# A minibinder against a bacterial atypical dual specificity phosphatase

The surface this binder covers on its target, a bacterial atypical dual specificity phosphatase, is made of loops and neighboring helices, with hydrophobic side chains lying among charged ones. The binder is a 65-residue helical protein that meets it with helices 1 and 3. All structures here are computed, and the effect of each change on binding is likewise calculated rather than measured.

Target sequence: MDEIRPWLYIGKYRDTLDKIYLDFKSIKAMLQLADLVEQKGINSLFLPVVDLGPTSPALIKQGVEFILAEKKKGNKVLVACGAGINRSTAFCVAALKEAEGLSLLEAYKEVKRKHPESLPHEPVWESFCKYYNESTPYLDIMRLSVQNF

Starting binder: QSRRTRLIAIKQMIRVLKKYKLASEEELKKLEDAYKEIRKSDDKEFSSEEAKKVLKKLAKILNKN

Backbone model:
């Protein structure tokens, strides 16, 4: 898993299984987008976010509010999906946007810089653009995503 | 970057080239065949080097358009 900010971590399903490493990094909260993994002393929220389709406004709201509520408590949050590439990227982008007043594109650049494997898929990206009423052409995201290859 | 990460990226980039008509059918066929060869290979060094090659080609096509 990678540190995007002192309060925000991005990862994959396998990271949620590693209690020793989660404790070593002082992760106190997890937004889980693939499956629920219960870990003692970690506040987890599972959202049934589809990987290859749009994310509903209700799920975007719930996930981003959870991240920001944990940040406000002073807790480190892991945002994890299956591969740590698509869904977790989108939610981390949204959390940075709201926390720091960034555009979606600025927030994506920050997430990509810290987590080079980030590659939000088009239906997920477009649903977040719609939610924020902020259009960033998907080709621009794809071009940024491939710069490190 | 892992083999899984590279394969996901290649697949998504090919999908984008197709949707936005940024490559010929012949070029897309070559890229799709390369993706299939990388996916079925159990040779980690070959798979890694071929994936990097395909990603660089896909990046050039995307940045050209």
């Amino acid at each position: 898993m990678d540190e995007i900010r002192p309060w925000l971590y991005i990862g994959k399903y396998r990271d949620t299984l590693d209690k020793i490493y989660l404790d070593f990094k002082s992760i106190k909260a997890m937004l889980q987008l693939a499956d629920l993994v219960e870990q003692k002393g970690i506040n987890s929220l599972f959202l049934p976010v589809v990987d290859l389709g749009p994310t509903s406004p209700a799920l975007i709201k719930q996930g981003v509010e959870f991240i920001l509520a944990e940040k406000k408590k002073g807790n480190k949050v892991l945002v994890a999906c299956g591969a740590g590439i698509n869904r977790s990227t989108a939610f981390c982008v949204a959390a940075l946007k709201e926390a720091e007043g960034l555009s979606l594109l600025e927030a994506y650049k920050e997430v990509k810089r810290k987590h080079p494997e980030s590659l939000p898929h088009e239906p997920v990206w477009e649903s977040f653009c719609k939610y924020y009423n902020e259009s960033t052409p998907y080709l621009d995201i794809m071009r940024l995503s491939v710069q490190n290859f | 970057q892992s083999r899984r990460t590279r394969l996901i990226a290649i697949k998504q980039m090919i999908r984008v080239l197709k949707k936005y008509k940024l490559a010929s059918e012949e070029e897309l066929k070559k890229l799709e065949d390369a993706y299939k060869e990388i996916r079925k290979s159990d040779d980690k060094e070959f798979s890694s080097e071929e994936a990097k090659k395909v990603l660089k080609k896909l990046a050039k096509i995307l940045n050209k358009n």

Residues numbered above 65 belong to the target, and lower numbers are the binder's unless stated otherwise. At the outset, helix 1 runs from the target's A83 and I85 past H121 to E122 and Y138, while helix 3 lies against M142, V146 and F149. Each round modifies the incumbent, the best design so far, and is compared with it.

## 1. I8S

With I8S, the design is predicted to bind worse. I8, on helix 1, rests against the target's I85, whereas the small, polar serine only grazes H121. Elsewhere, Q12 gains a hydrogen bond to H121 and K19 a salt bridge to E126, but R4 leaves A83 and Y20 loses its hydrogen bond to E122. The new polar contacts apparently do not cover the losses in this setting. The starting design remains the incumbent.

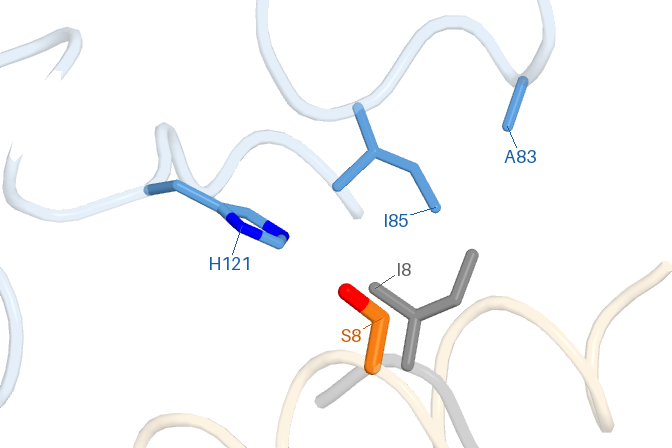
I8S near target residues A83, I85 and H121, with the old side chain in gray, the new one in orange and the target's residues in blue. Only one of the repeated predictions is pictured each time, with dashes for its possible hydrogen bonds; some don't hold up in repeat predictions, and the text doesn't count them.

## 2. N65D

N65D is also predicted to bind worse and is dropped. The binder's last residue, N65, makes a backbone hydrogen bond with the target's R143. Aspartate might seem a natural partner for arginine, yet D65 keeps no lasting contact with the target. As in round 1, K19 reaches E126 and the hydrogen bond between Y20 and E122 disappears, so the cost may extend beyond the terminus.

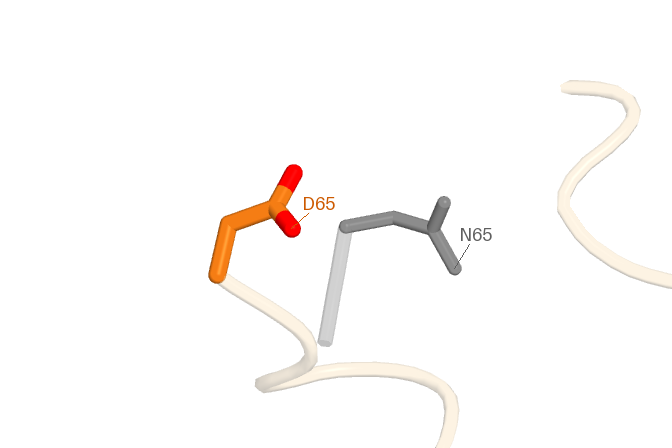
N65D, with the old binder superimposed on the new pose and no target residue near enough to draw.

## 3. Q1M

Q1M yields a design that is predicted to bind better. At the N-terminus, glutamine only brushes the target's P116, E117 and F149, while methionine settles against F149. A flexible, nonpolar side chain suits an aromatic ring, and covering that ring is the likely source of the gain. This design becomes the incumbent.

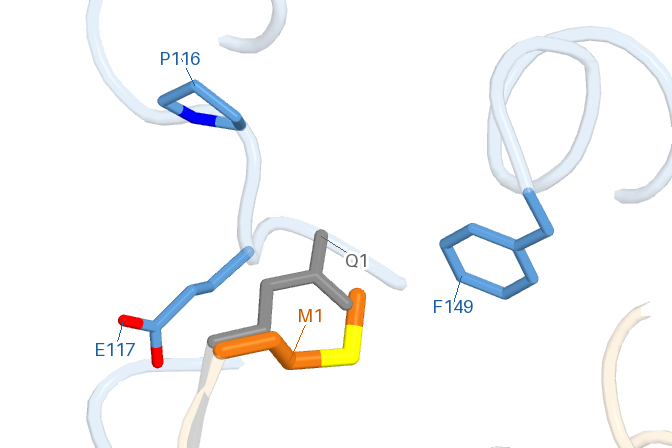
Q1M beside target residues P116, E117 and F149.

## 4. T5A

After T5A, predicted binding is worse. T5, early in helix 1, leans on the target's I85; the shorter alanine touches E117 instead, and S2 picks up hydrogen bonds to E117. Threonine's methyl group probably supplies a useful nonpolar contact in this pose, which those bonds do not replace. T5 stays.

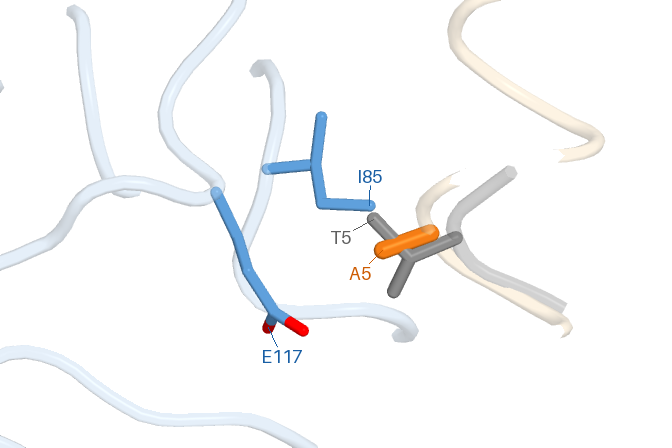
T5A with target residues I85 and E117.

## 5. R4F + V16I

The pair R4F + V16I is predicted to bind far worse, and neither change is kept. Position 4 hardly reaches the target's A83 as either arginine or phenylalanine. V16, further along helix 1, sits against Y138 and M142. Isoleucine keeps both and also presses on E122, while Y20 loses its packing against that glutamate. Crowding from the extra carbon is a plausible cause, but the two changes cannot be separated here.

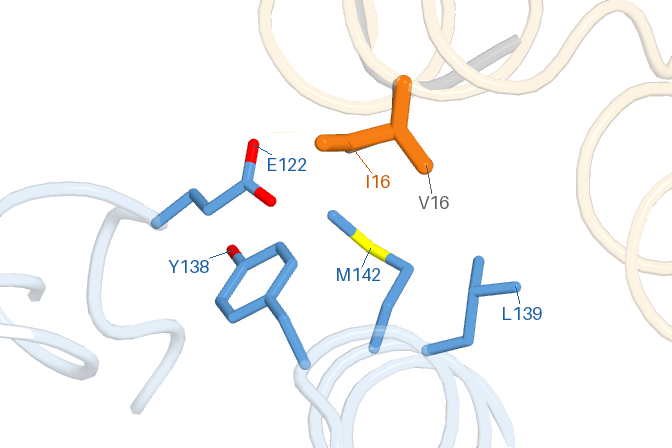
V16I among target residues E122, Y138, L139 and M142.

## 6. N63L

The N63L design is predicted to bind better and takes over as the incumbent, carrying M1 with it. N63, at the end of helix 3, makes only slight contact with the target's R143. Leucine lies against R143, V146 and Q147, and neighboring L62 also packs against V146, although T5 eases away from I85. Arginine and glutamine have nonpolar stretches beneath their polar tips, and together with V146 these probably make a good seat for leucine.

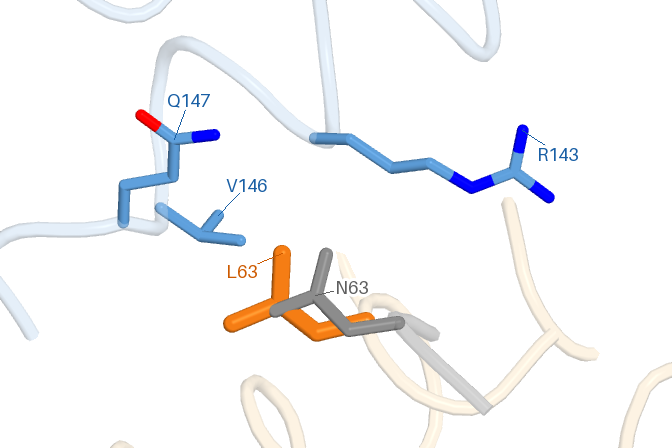
N63L next to target residues R143, V146 and Q147.

## 7. T5H + L62N

Together, T5H + L62N are predicted to bind far worse. In the incumbent, T5 lightly touches the target's I85 and E117, while L62 on helix 3 covers M142 and V146 and makes a backbone hydrogen bond with R143. The variant cannot be placed on the target with confidence, so its contacts are unknown. A polar amide on a hydrophobic patch is a reasonable suspect, as is the bulkier histidine at position 5. Both changes are discarded.

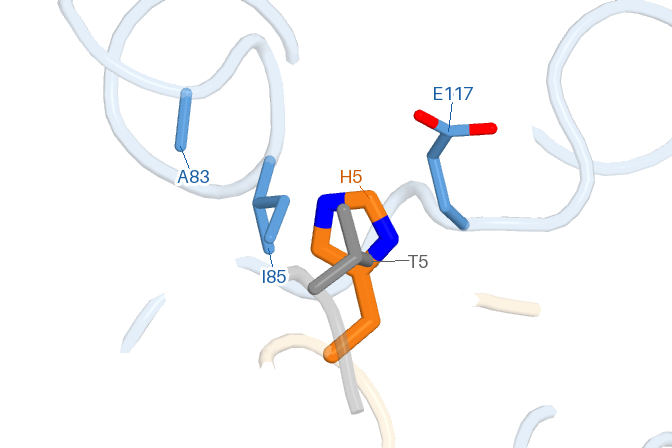
T5H with target residues A83, I85 and E117.

## 8. Q12H

Q12H is predicted to bind about as well as the incumbent. In the middle of helix 1, Q12 lies against the target's L119 and H121 and hydrogen-bonds to Y138. Histidine preserves all of this and reaches M142, but M13 loses its own contact with M142. The result looks like an even trade between neighbors, and the incumbent stands.

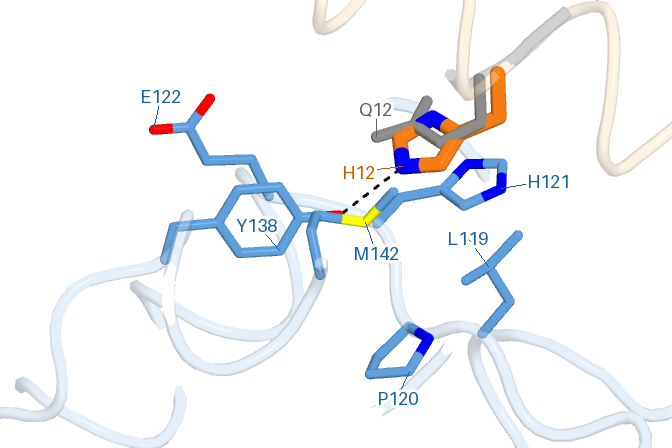
Q12H surrounded by target residues L119, P120, H121, E122, Y138 and M142.

## 9. A9G

A9G leaves a design predicted to bind worse, so alanine stays. A9 skims the target's L119 and F149, and glycine retains only a faint contact with L119. T5 gains packing on I85 and A59 on F149, while I8 loses it on I85 and Y20 on E122. Glycine tends to destabilize helices, so a looser helix 1 may matter as much as the missing methyl group.

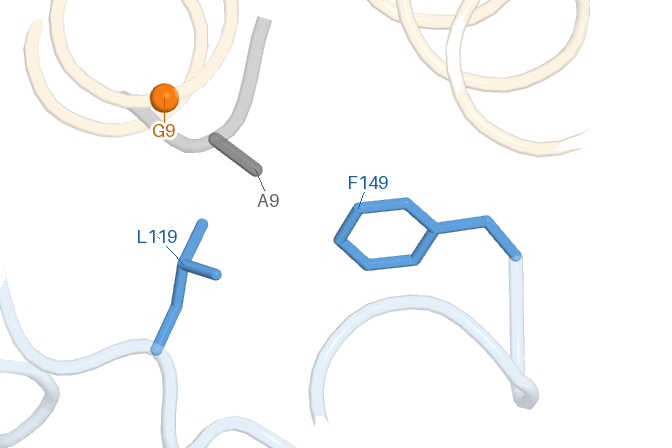
A9G near target residues L119 and F149.

## 10. R15Q

Predicted binding is worse with R15Q, which is not retained. R15, on helix 1, just reaches the target's L52, and glutamine has no persistent target contact. So small a difference in contacts does not explain the outcome. The loss of positive charge near the target's acidic E122 could contribute, although R15 makes no salt bridge in this incumbent.

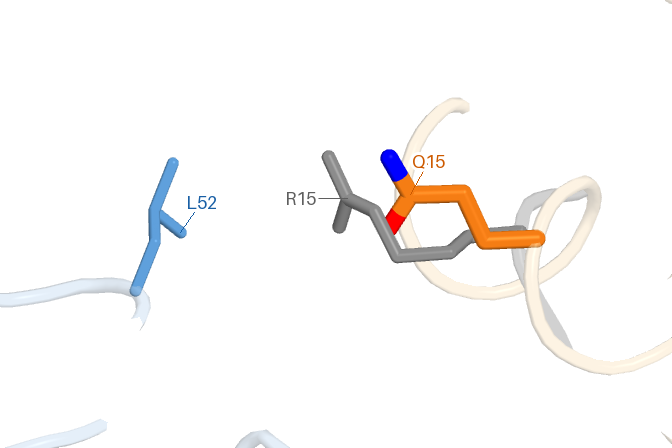
R15Q and the target's L52.

## 11. L55E

L55E is predicted to bind worse than the incumbent. L55, on helix 3, rests on the target's F149, and glutamate still touches that ring. A59 also moves against F149, while L63 loses V146. A carboxylate gives up favorable interactions with water when it lies against a hydrophobic surface, which probably makes the same contact less valuable. Leucine remains.

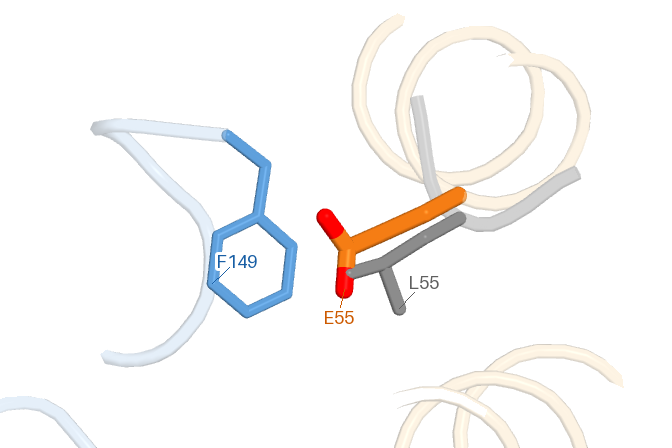
L55E beside target residue F149.

## 12. Q12E + L62I

With Q12E + L62I, the design is predicted to bind better. E12 keeps glutamine's contacts with the target's L119 and H121 and its hydrogen bond to Y138, and adds a hydrogen bond to the backbone of E122. Unlike the glutamate in round 11, it has hydrogen-bond donors to satisfy its carboxylate. I62 still covers M142 and V146 but trades leucine's backbone hydrogen bond with R143 for packing against it.

Elsewhere, R15 forms a salt bridge with E122, M1 meets E117 and M13 meets L119. Neither change is tested alone, so the credit belongs to the pair. Both join M1 and L63 in the new incumbent.

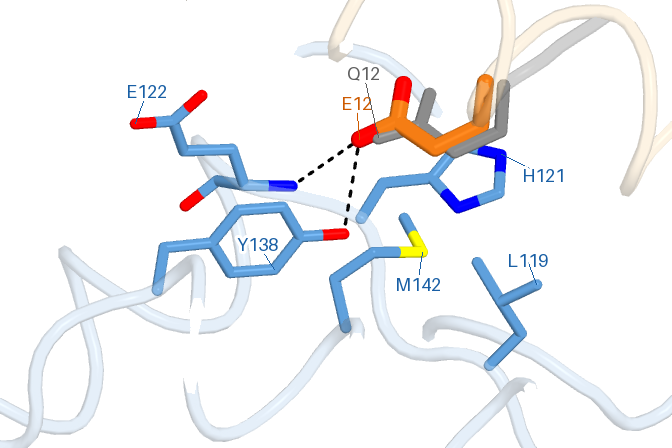
Q12E among target residues L119, H121, E122, Y138 and M142.

## 13. R4N

R4N leaves predicted binding essentially unchanged and is not adopted. R4 only grazes the target's G82 and A83. Asparagine loses even that, while T5 returns to I85. Arginine therefore seems to contribute little here, which shifts suspicion in round 5 toward V16I without clearing the bulky phenylalanine.

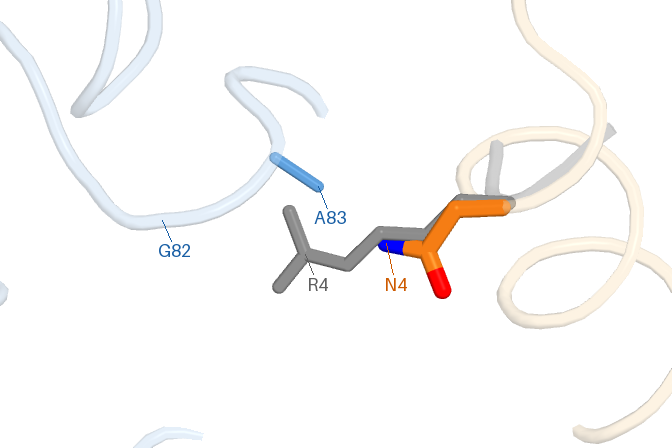
R4N near target residues G82 and A83.

## 14. I8S + L55M

The combination I8S + L55M is predicted to bind about the same as the incumbent, which stays. S8 gives up isoleucine's contact with the target's I85 but now hydrogen-bonds to H121, and M55 rests on F149 as leucine does. T5 gains a hydrogen bond to the backbone of A83, while E12 comes close to the like-charged E122. The serine's hydrogen bond may explain the milder outcome than in round 1, but M55 and the intervening changes could also compensate.

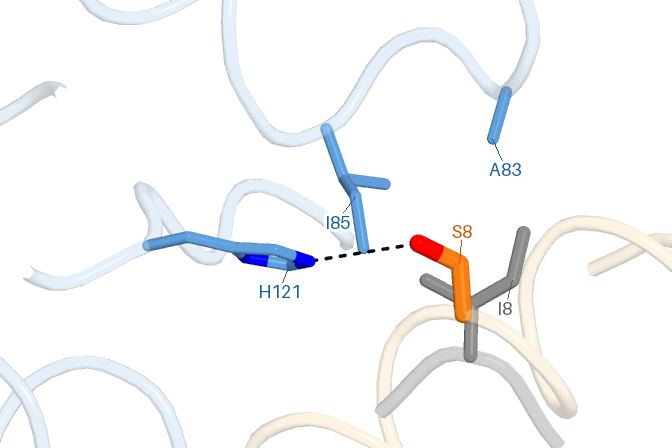
I8S with target residues A83, I85 and H121.

## 15. T5A

On this incumbent, T5A makes no clear difference to predicted binding. T5 now lies against the target's E117, and alanine only brushes I85 and E117. R4 gains contact with A83, and M13 loses L119. In round 4 the same change removed packing against I85; here threonine has none to lose, which may explain why it is easier to replace. The incumbent keeps T5.

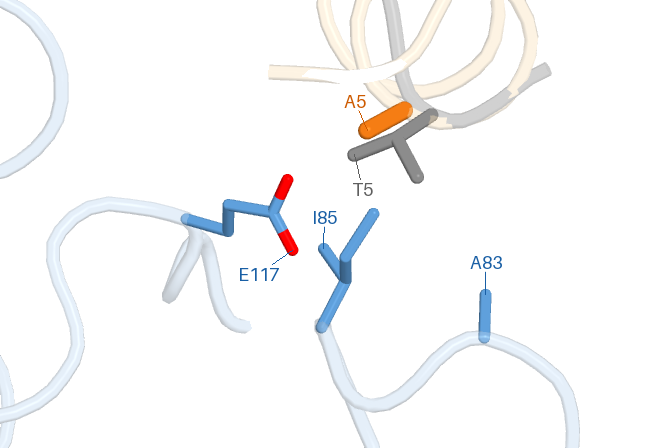
T5A near target residues A83, I85 and E117.

## 16. A9I + L55M

Predicted binding holds roughly level with A9I + L55M. Where alanine skims the surface, I9 packs against the target's L119 and F149, and M55 maintains leucine's contact with F149. K56 and A59 also reach F149, and T5 reaches I85. However, M1 loses F149 and M13 loses L119, suggesting that the contacts are mostly redistributed over surface already covered. Neither change is carried forward.

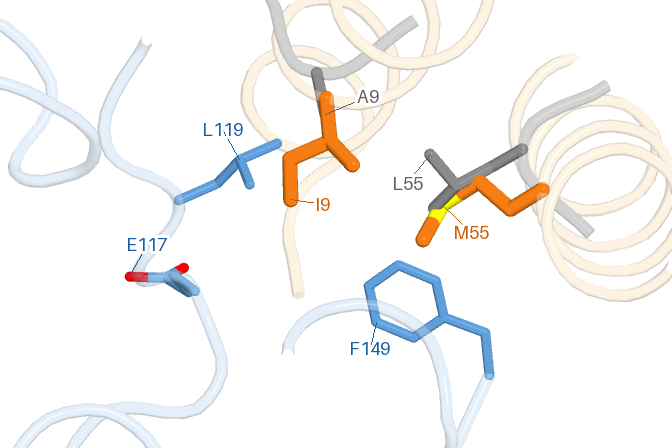
A9I + L55M with target residues E117, L119 and F149.

## The resulting design

The best design overall comes from round 12 and differs from the start by Q1M + Q12E + L62I + N63L. It is predicted to bind far better than the starting binder, and its interface is modelled with confidence.

Final binder: MSRRTRLIAIKEMIRVLKKYKLASEEELKKLEDAYKEIRKSDDKEFSSEEAKKVLKKLAKIILKN

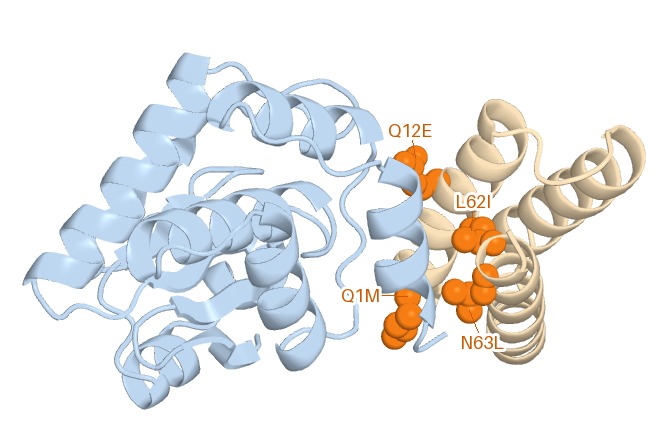
The whole final complex, with the target in pale blue, the binder in pale orange and the side chains that differ from the start as orange spheres.

## What this target wants from a binder

The predictions favor nonpolar coverage of the target's M142, V146 and F149. Methionine at binder position 1 and leucine at 63 have the clearest support, since each improves predicted binding on its own. M13, V16, L55, A59 and I62 complete this face, with methionine apparently acceptable at 55. At the loop end, I8 covers the target's I85, and serine there is tolerated only in the later, paired design.

Around the target's E122 and Y138, the models favor polar side chains with definite partners. Position 12 hydrogen-bonds to Y138 as glutamine, histidine or glutamate. R15 and K19 form salt bridges with E122, and Y20 hydrogen-bonds to it. At the C-terminus, N65 holds a backbone hydrogen bond with R143.

The predictions argue against glycine at 9, glutamine at 15, glutamate at 55 and aspartate at 65. R4F + V16I and T5H + L62N carry large predicted penalties, though only as pairs. Position 4 accepts asparagine, and the value of threonine at 5 depends on the surrounding design. Extra bulk appears most useful where it covers new nonpolar surface without displacing a neighbor.